Changing a nanobody against a phage helix-turn-helix protein

The target was a Cro/C1-type helix-turn-helix domain protein from an unclassified Caudoviricetes phage, or possibly one domain of that protein. Its site was a mostly helical surface, with hydrophobic side chains alongside several glutamates.

Target sequence: MKSNKMNIPVSINVCCAKHGKSKKEFAEFLGIKSQTLSNWLGGRTKPNIFQLEMMAAFFEMTIDEFIKIGA

Starting nanobody (VHH) sequence: QVKLQESGGGLVQPGGSLRLSCASSVPLSSFFILGWYRQAPGKQRELVAGINRDGRTDYADSVKGRFTISRDDAKNTVFLQMNSLTTEDTAVYYCNARSLRRSGFRLYWGQGTQVTVSS

Backbone model:
């Protein structure tokens, strides 16, 4: 139903797996608490655009490339 | 060595305006993201507004349309223009900057400036 829209939890999970990074390493790089990451992955809160830019920077891609992975 | 210093806080009546300033000891271009956070009594610190190197801005829903973040790179200063203030805006406001390092984002915080909206 929402296959053509961005899905940030999927982008995070796929990119962490592809780059061999744990969720802990991801959270530490972003400077966020594990609860913040858990809330994003569970869909309770949404990252803002600046947090998406930081995620893309961790995976060394553009924000558009990062978003498309979960789309 | 990076220092952020807020100013412009104070007491204001509901409906009033304040302009906060954050002076940086280093060029603003050295930061990935600049922003303002606030913490009200009994609440967690929350993002109010942010601005990236390209000048793109984002705002908390509660302040959208009332607050404006801006930057003056020549003066190494970030501003928060706050209009139509309500008692719900009462908080300590903190300037925040993030730089990108190889090992992660590095965070810098100012000491905070109190904003009190009261009749």
């Amino acid at each position: 139903m929402k296959s053509n829209k961005m899905n940030i939890p999927v982008s995070i999970n796929v990119c962490c797996a592809k780059h061999g990074k744990s969720k802990k390493e991801f959270a530490e790089f972003l400077g966020i608490k594990s609860q913040t990451l858990s809330n994003w992955l569970g869909g309770r809160t949404k990252p803002n655009i600046f947090q998406l830019e930081m995620m893309a920077a961790f995976f060394e891609m553009t924000i558009d490339e990062f978003i498309k992975i979960g789309a | 060595q990076v220092k952020l210093q807020e100013s412009g806080g104070g007491l204001v009546q509901p409906g009033g305006s304040l302009r906060l300033s954050c002076a940086s000891s280093v060029p603003l271009s050295s930061f990935f993201i600049l922003g303002w956070y606030r913490q009200a009594p009994g609440k967690q610190r929350e993002l109010v507004a942010g601005i990236n190197r390209d000048g793109r801005t984002d705002y908390a829903d509660s302040v959208k349309g009332r607050f404006t973040i801006s930057r003056d790179d020549a003066k190494n200063t970030v501003f928060l223009q706050m209009n139509s203030l309500t008692t719900e805006d009462t908080a300590v406001y903190y300037c925040n900057a993030r730089s990108l390092r190889r090992s992660g984002f590095r965070l810098y915080w100012g000491q905070g400036t109190q904003v009190t909206v009261s009749s």

The site included target F29, I49, F50, M54, A57 and F58, and the acidic E25, E28, E53 and E60. Numbering is sequential along each chain, with no antibody scheme, and residues below are the nanobody's unless marked as the target's. All structures and binding outcomes here were computed by a prediction model, not measured.

The starting design was the first running best, but it had no reliable pose from which to read contacts. The first mutant combined F32Y in CDR1 with D58N in CDR2. Computed binding went down, and the placement stayed too uncertain to say why.

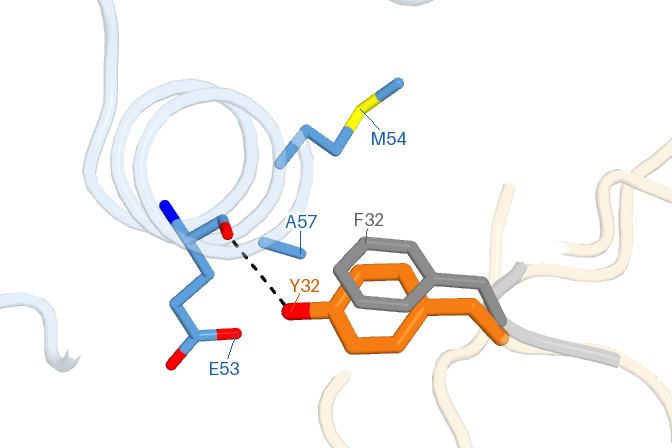
F32Y near target E53, M54 and A57, with the old binder overlaid on the new pose, the old side chain gray, the new one orange and target residues blue. Throughout, dashed lines are the polar contacts of just the one model drawn; some don't hold up in repeat predictions, and the text doesn't count them.

The next mutant made I51D and D58I in CDR2 and R102F in CDR3. Predicted binding was weaker, again with no dependable contacts to explain it.

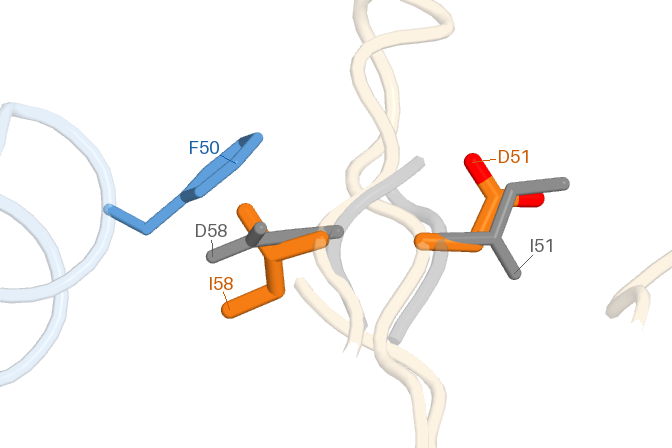
D58I and I51D near target F50, overlaid in the new pose.

D58L was then paired with F105L in CDR3. Predicted affinity was lower, and the nanobody still had no settled position.

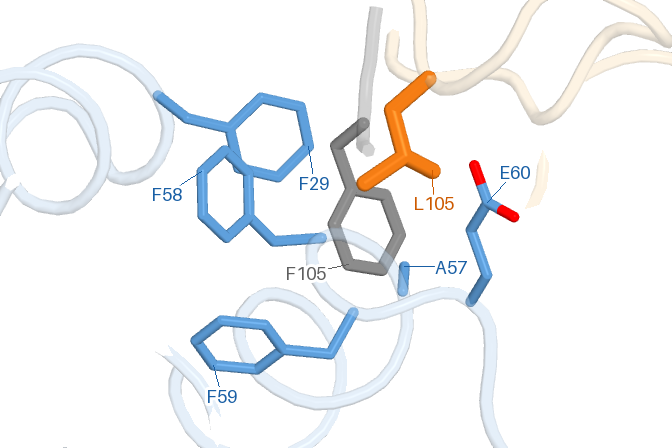
F105L near target F29, A57 and F58, overlaid in the new pose.

R56L, in CDR2, was tried alone. Computed binding was about unchanged and the pose remained uncertain, so the starting design stayed the running best.

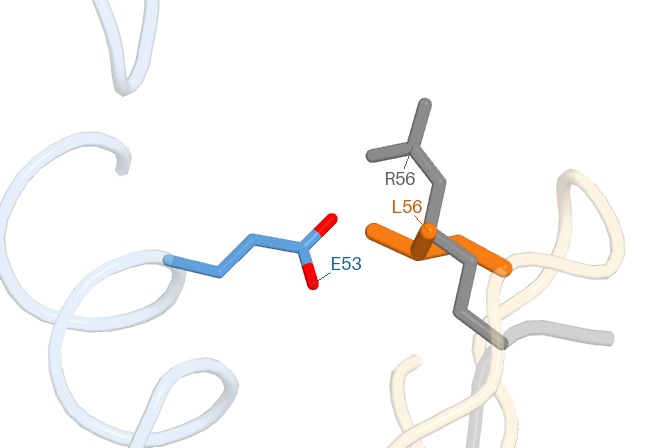
R56L near target E53.

R56L returned alongside I33V in CDR1 and S103G in CDR3. Predicted binding was stronger, and this mutant became the running best. A defined pose appeared, with V33 against target F50 and M54, L56 on target F50, and the G103 backbone hydrogen-bonded to target K21. Valine and leucine suit such a nonpolar patch, and glycine may have let the loop bend toward the lysine. Since R56L alone had done little, at least one of its companions probably mattered.

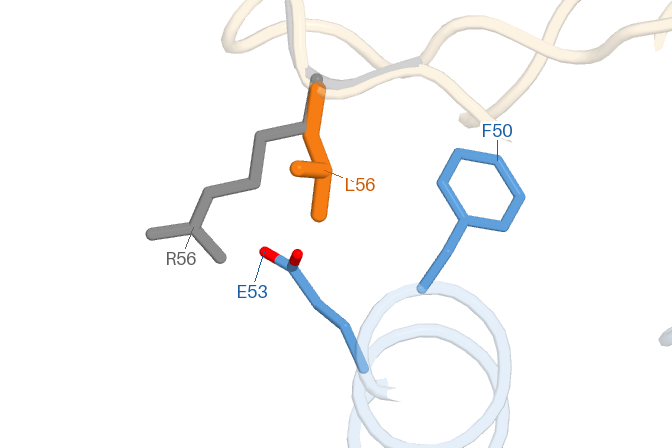
R56L near target F50 and E53, overlaid in the new pose.

D58N came next, at an aspartate that hydrogen-bonded to target N48 and lay against target F50. Computed binding went up, and the change was kept. Asparagine made the same contacts. A neutral amide probably cost less than a charged carboxylate to shield from water beside the aromatic ring.

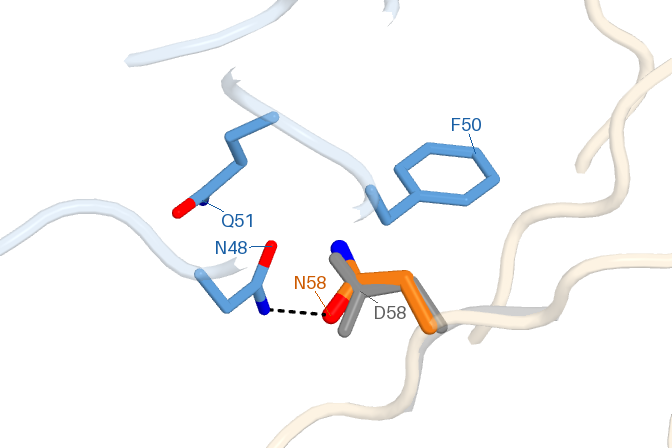
D58N near target N48, F50 and Q51.

L56R was combined with R98K and F105L in CDR3. L56 had rested on target I49 and F50, R98 had lain against target F29 and hydrogen-bonded to its backbone, and F105 had covered target E25, E28, F29 and F58. Predicted affinity was far lower. R56 only grazed its partners, K98 lost the hydrogen bond, and L105 kept only the two phenylalanines. Elsewhere, L47 met target G31 and D54 moved away from target E53, while F32 left target M54 and L100 left target F29. Looser hydrophobic packing was a likely cause, though no single change could be blamed.

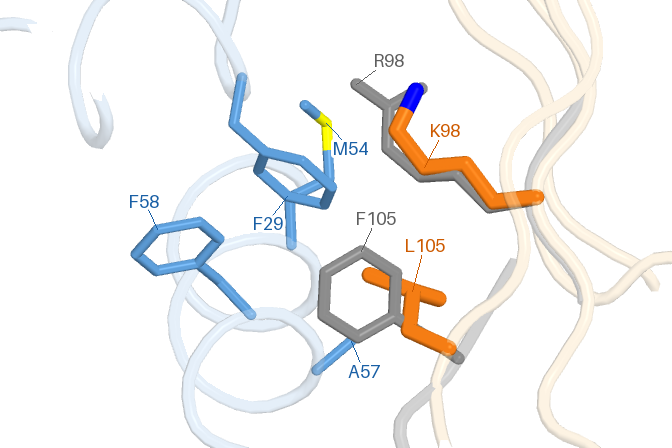
F105L and R98K near target F29, M54, A57 and F58, overlaid in the new pose.

Another mutant joined F105L to L107Q, replacing the same ring and a CDR3 leucine that just brushed target E28. Computed binding dropped sharply. No reliable pose remained, perhaps because leucine could not supply the ring's broad surface.

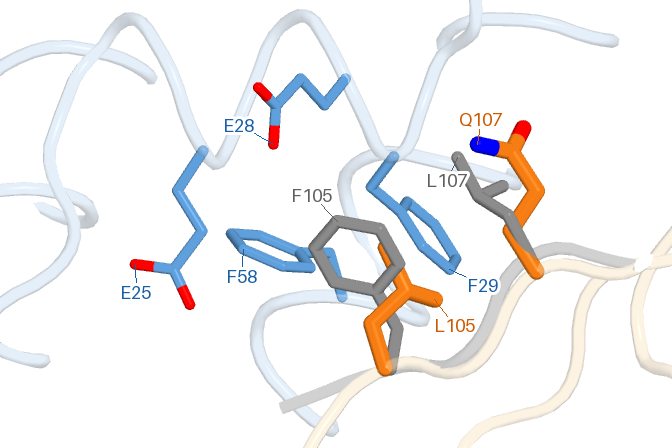
F105L and L107Q near target E25, E28, F29 and F58, overlaid in the earlier pose.

F32H and R98A replaced a ring that sat on target F29, M54 and A57 and the arginine bonded to the target F29 backbone. Predicted affinity stayed about level, and neither change was kept. H32 had no steady contact, and A98 only skimmed target A57. The nanobody had taken a different pose, so the result said little about these residues' value in the earlier one.

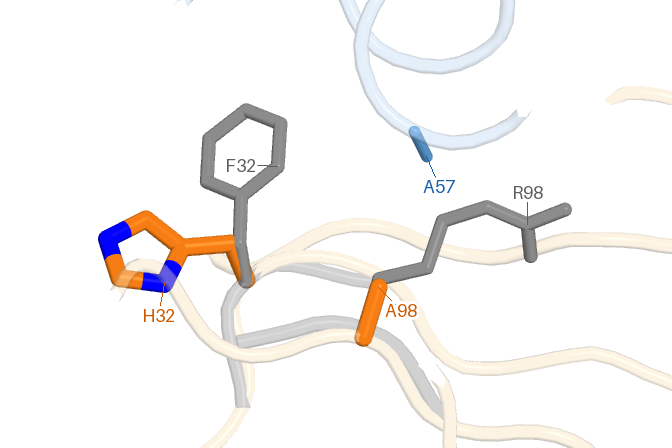
R98A and F32H near target A57, overlaid in the new pose.

F32S and F105K exchanged two rings that both touched target F29. Predicted binding was much weaker, and the pose became uncertain. A small polar serine and a charged lysine were presumably poor partners for that hydrophobic surface.

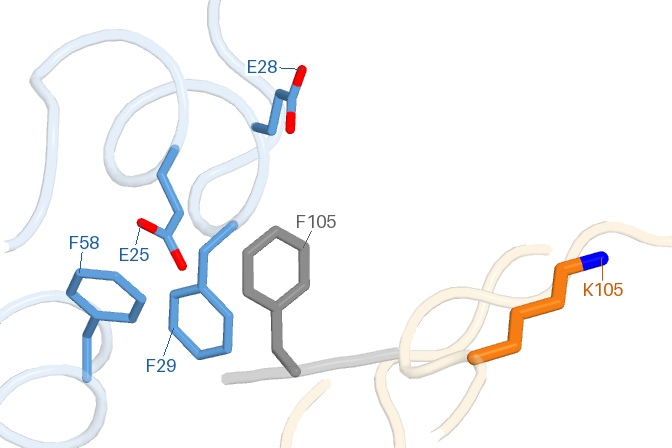
F105K near target E25, E28, F29 and F58, overlaid in the earlier pose.

L56F, N58S and L100F were made together. L56 and N58 had both touched target F50, while L100 in CDR3 had lain on target F29 and A57. Computed binding went down steeply, leaving no trustworthy placement. The larger rings may have crowded the interface, or serine may have fallen short of target N48.

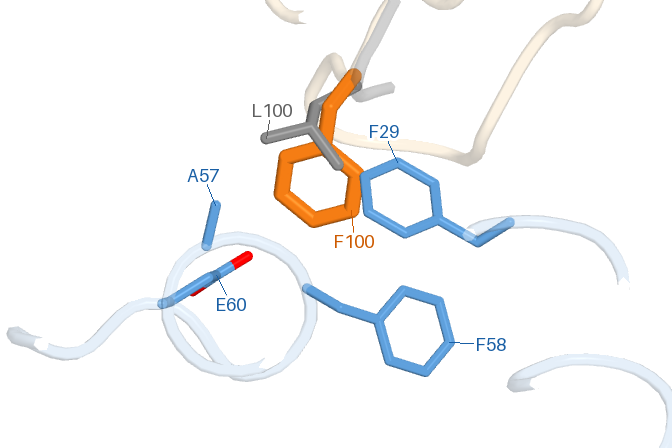
L100F near target F29, A57, F58 and E60, overlaid in the earlier pose.

F32Y and G103P altered the ring on target F29, M54 and A57 and the glycine bonded to target K21. The mutant had lower predicted affinity. Y32 gained a hydrogen bond to the target E53 backbone but left target F29, and P103 made no lasting contact. Either the shifted ring or proline's restriction of the loop could have been responsible.

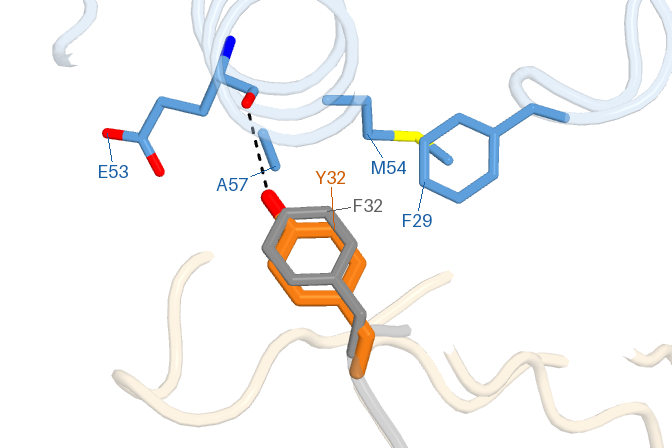
F32Y near target F29, E53, M54 and A57.

F32I, I51Y and F105E changed both rings on target F29 and an isoleucine at the edge of target F50. Predicted binding was far weaker, with no dependable pose. One plausible contributor was repulsion between E105 and target E25 and E28, on top of the lost aromatic packing.

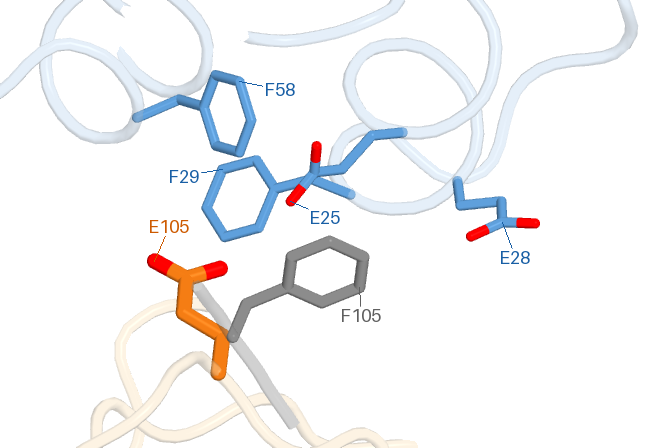
F105E near target E25, E28, F29 and F58, overlaid in the earlier pose.

The next mutant carried D54R, R98K and F105Y. D54 in CDR2 had sat close to target E53, while R98 and F105 had both touched target F29. Predicted affinity was higher, and all three changes entered the running best. R54 formed a salt bridge with target E53, K98 lay on target F29 and M54 without the old hydrogen bond, and Y105 held target F29 and F58. Framework Y37 also reached target G31, and the G103 backbone bonded to target E60. Turning a repulsion into an attraction was a likely reason, although D54R was not tested alone.

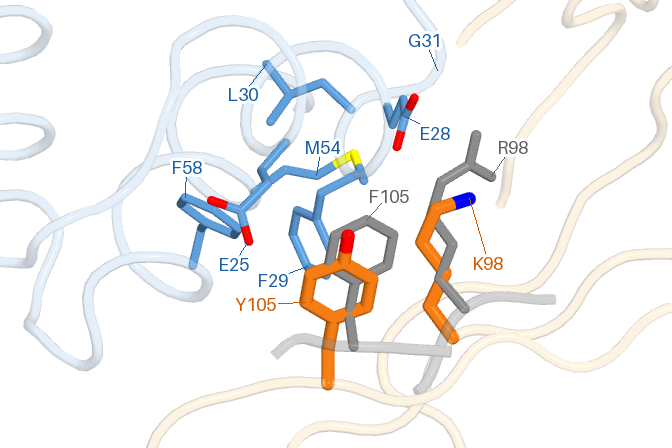
F105Y and R98K near target E25, E28, F29, M54 and F58.

L56P, R102P and G104R replaced the leucine on target I49 and F50 and two CDR3 residues that lightly touched target E60. Computed binding fell a long way, and the pose could no longer be trusted. The prolines may have distorted their loops, or CDR3 may have needed the flexibility of G104.

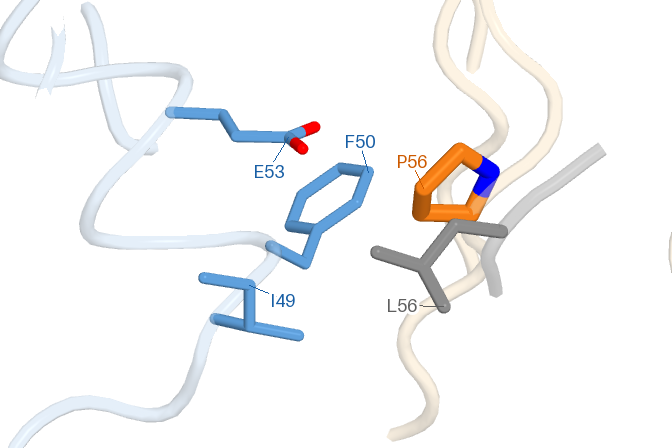
L56P near target I49, F50 and E53.

F32T, L56Y and Y105A changed the two rings on target F29 and the leucine on target I49 and F50. Predicted affinity was much lower. No clear pose survived, plausibly because threonine and alanine were too small to fill the space the rings had occupied.

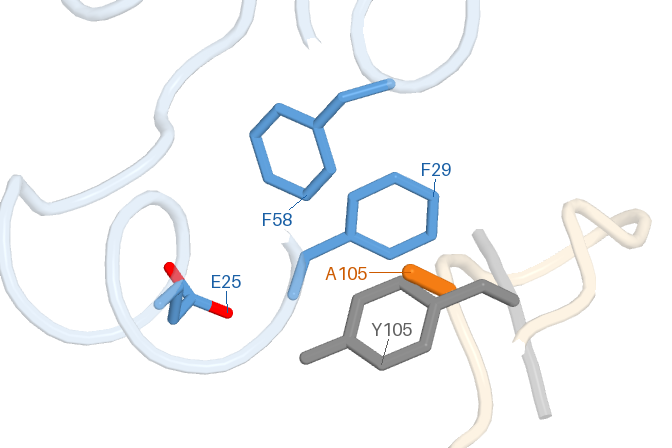
Y105A near target E25, F29 and F58.

Y105L was made alone, at the tyrosine lying on target F29 and F58. Predicted binding was far weaker. Leucine still touched both, but F32 lost target M54, and L100 lost target F29 and A57. This suggested that a ring at 105 helped seat the neighboring hydrophobic residues, in keeping with the declines in every mutant containing F105L.

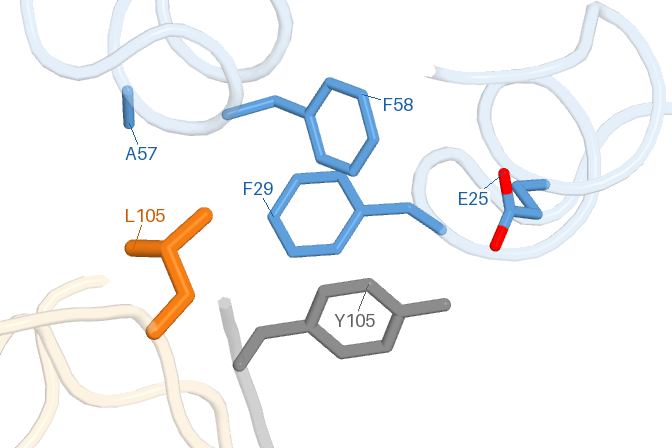
Y105L near target E25, F29, A57 and F58.

I51W, L56M and N58Y changed three residues around target F50, including the asparagine bonded to target N48. Computed binding went down by a wide margin. All three stayed by target F50, but that hydrogen bond disappeared, K98 left target M54, and L100 left target A57. New polar contacts joined framework Q44, E46 and L47 to target S34, K33 and G31, respectively. The added bulk may have tilted the nanobody off its hydrophobic patch.

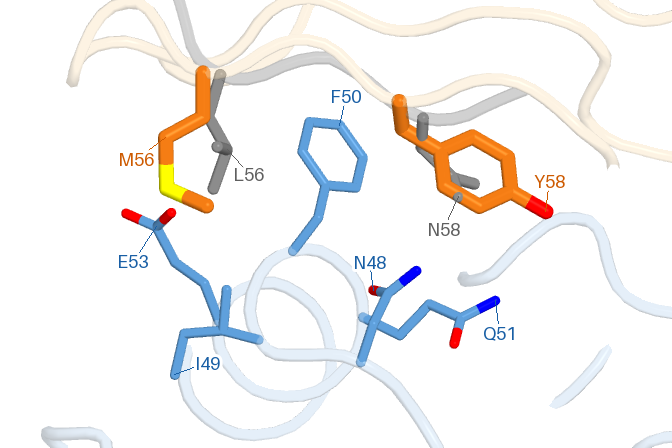
N58Y and L56M near target N48, I49, F50 and E53.

N52L was paired with R106D. N52 in CDR2 had touched target F50 and hydrogen-bonded to target E53, whereas R106 in CDR3 had no steady partner. Predicted binding was stronger, and both changes were kept. L52 lay against target F50 and E53, and D106 had no steady contact either, while V33 lost target F50 and K98 lost target M54. Leucine may have suited the aromatic ring better, but the contacts did not clearly explain the gain.

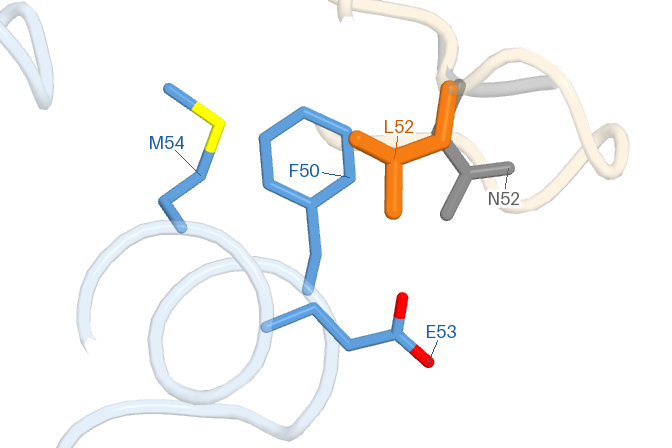
N52L near target F50, E53 and M54.

That mutant was the best design overall, with a confidently modelled interface and far stronger predicted binding than the start. It carried I33V, N52L, D54R, R56L, D58N, R98K, S103G, F105Y and R106D.

Final sequence: QVKLQESGGGLVQPGGSLRLSCASSVPLSSFFVLGWYRQAPGKQRELVAGILRRGLTNYADSVKGRFTISRDDAKNTVFLQMNSLTTEDTAVYYCNAKSLRRGGYDLYWGQGTQVTVSS

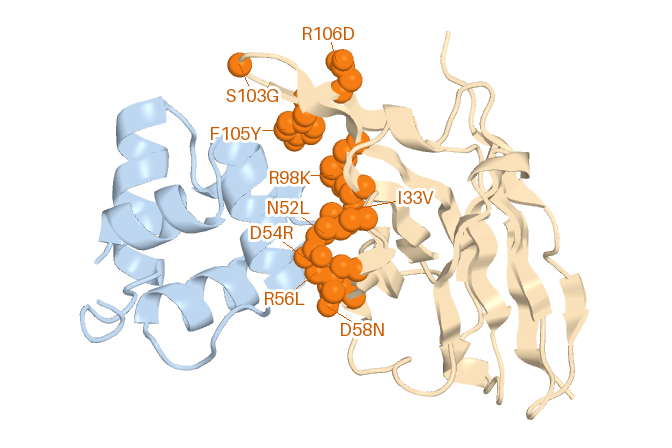
The final complex, with the target pale blue, the nanobody pale orange and side chains that differ from the start as orange spheres.

The predictions favored a binder that covered two adjoining hydrophobic patches. Around target F29, M54, A57 and F58, the interface rested on F32, V33, L100, a long side chain such as lysine at 98, and an aromatic ring at 105, the best supported of these preferences. Around target I49 and F50, it used leucines at 52 and 56, with a neutral asparagine at 58 bonding to target N48. At the edges, the favored design set arginine at 54 opposite target E53, glycine at 103 by target E60, and Y37 on target G31.

The predictions disfavored leucine in place of the ring at 105, and aspartate in place of asparagine at 58. Mutants with several changes also suggested, less firmly, avoiding small or charged residues at 105, an acid facing target E53, prolines in the contacting loops, and bulky aromatics at 51, 56 or 58.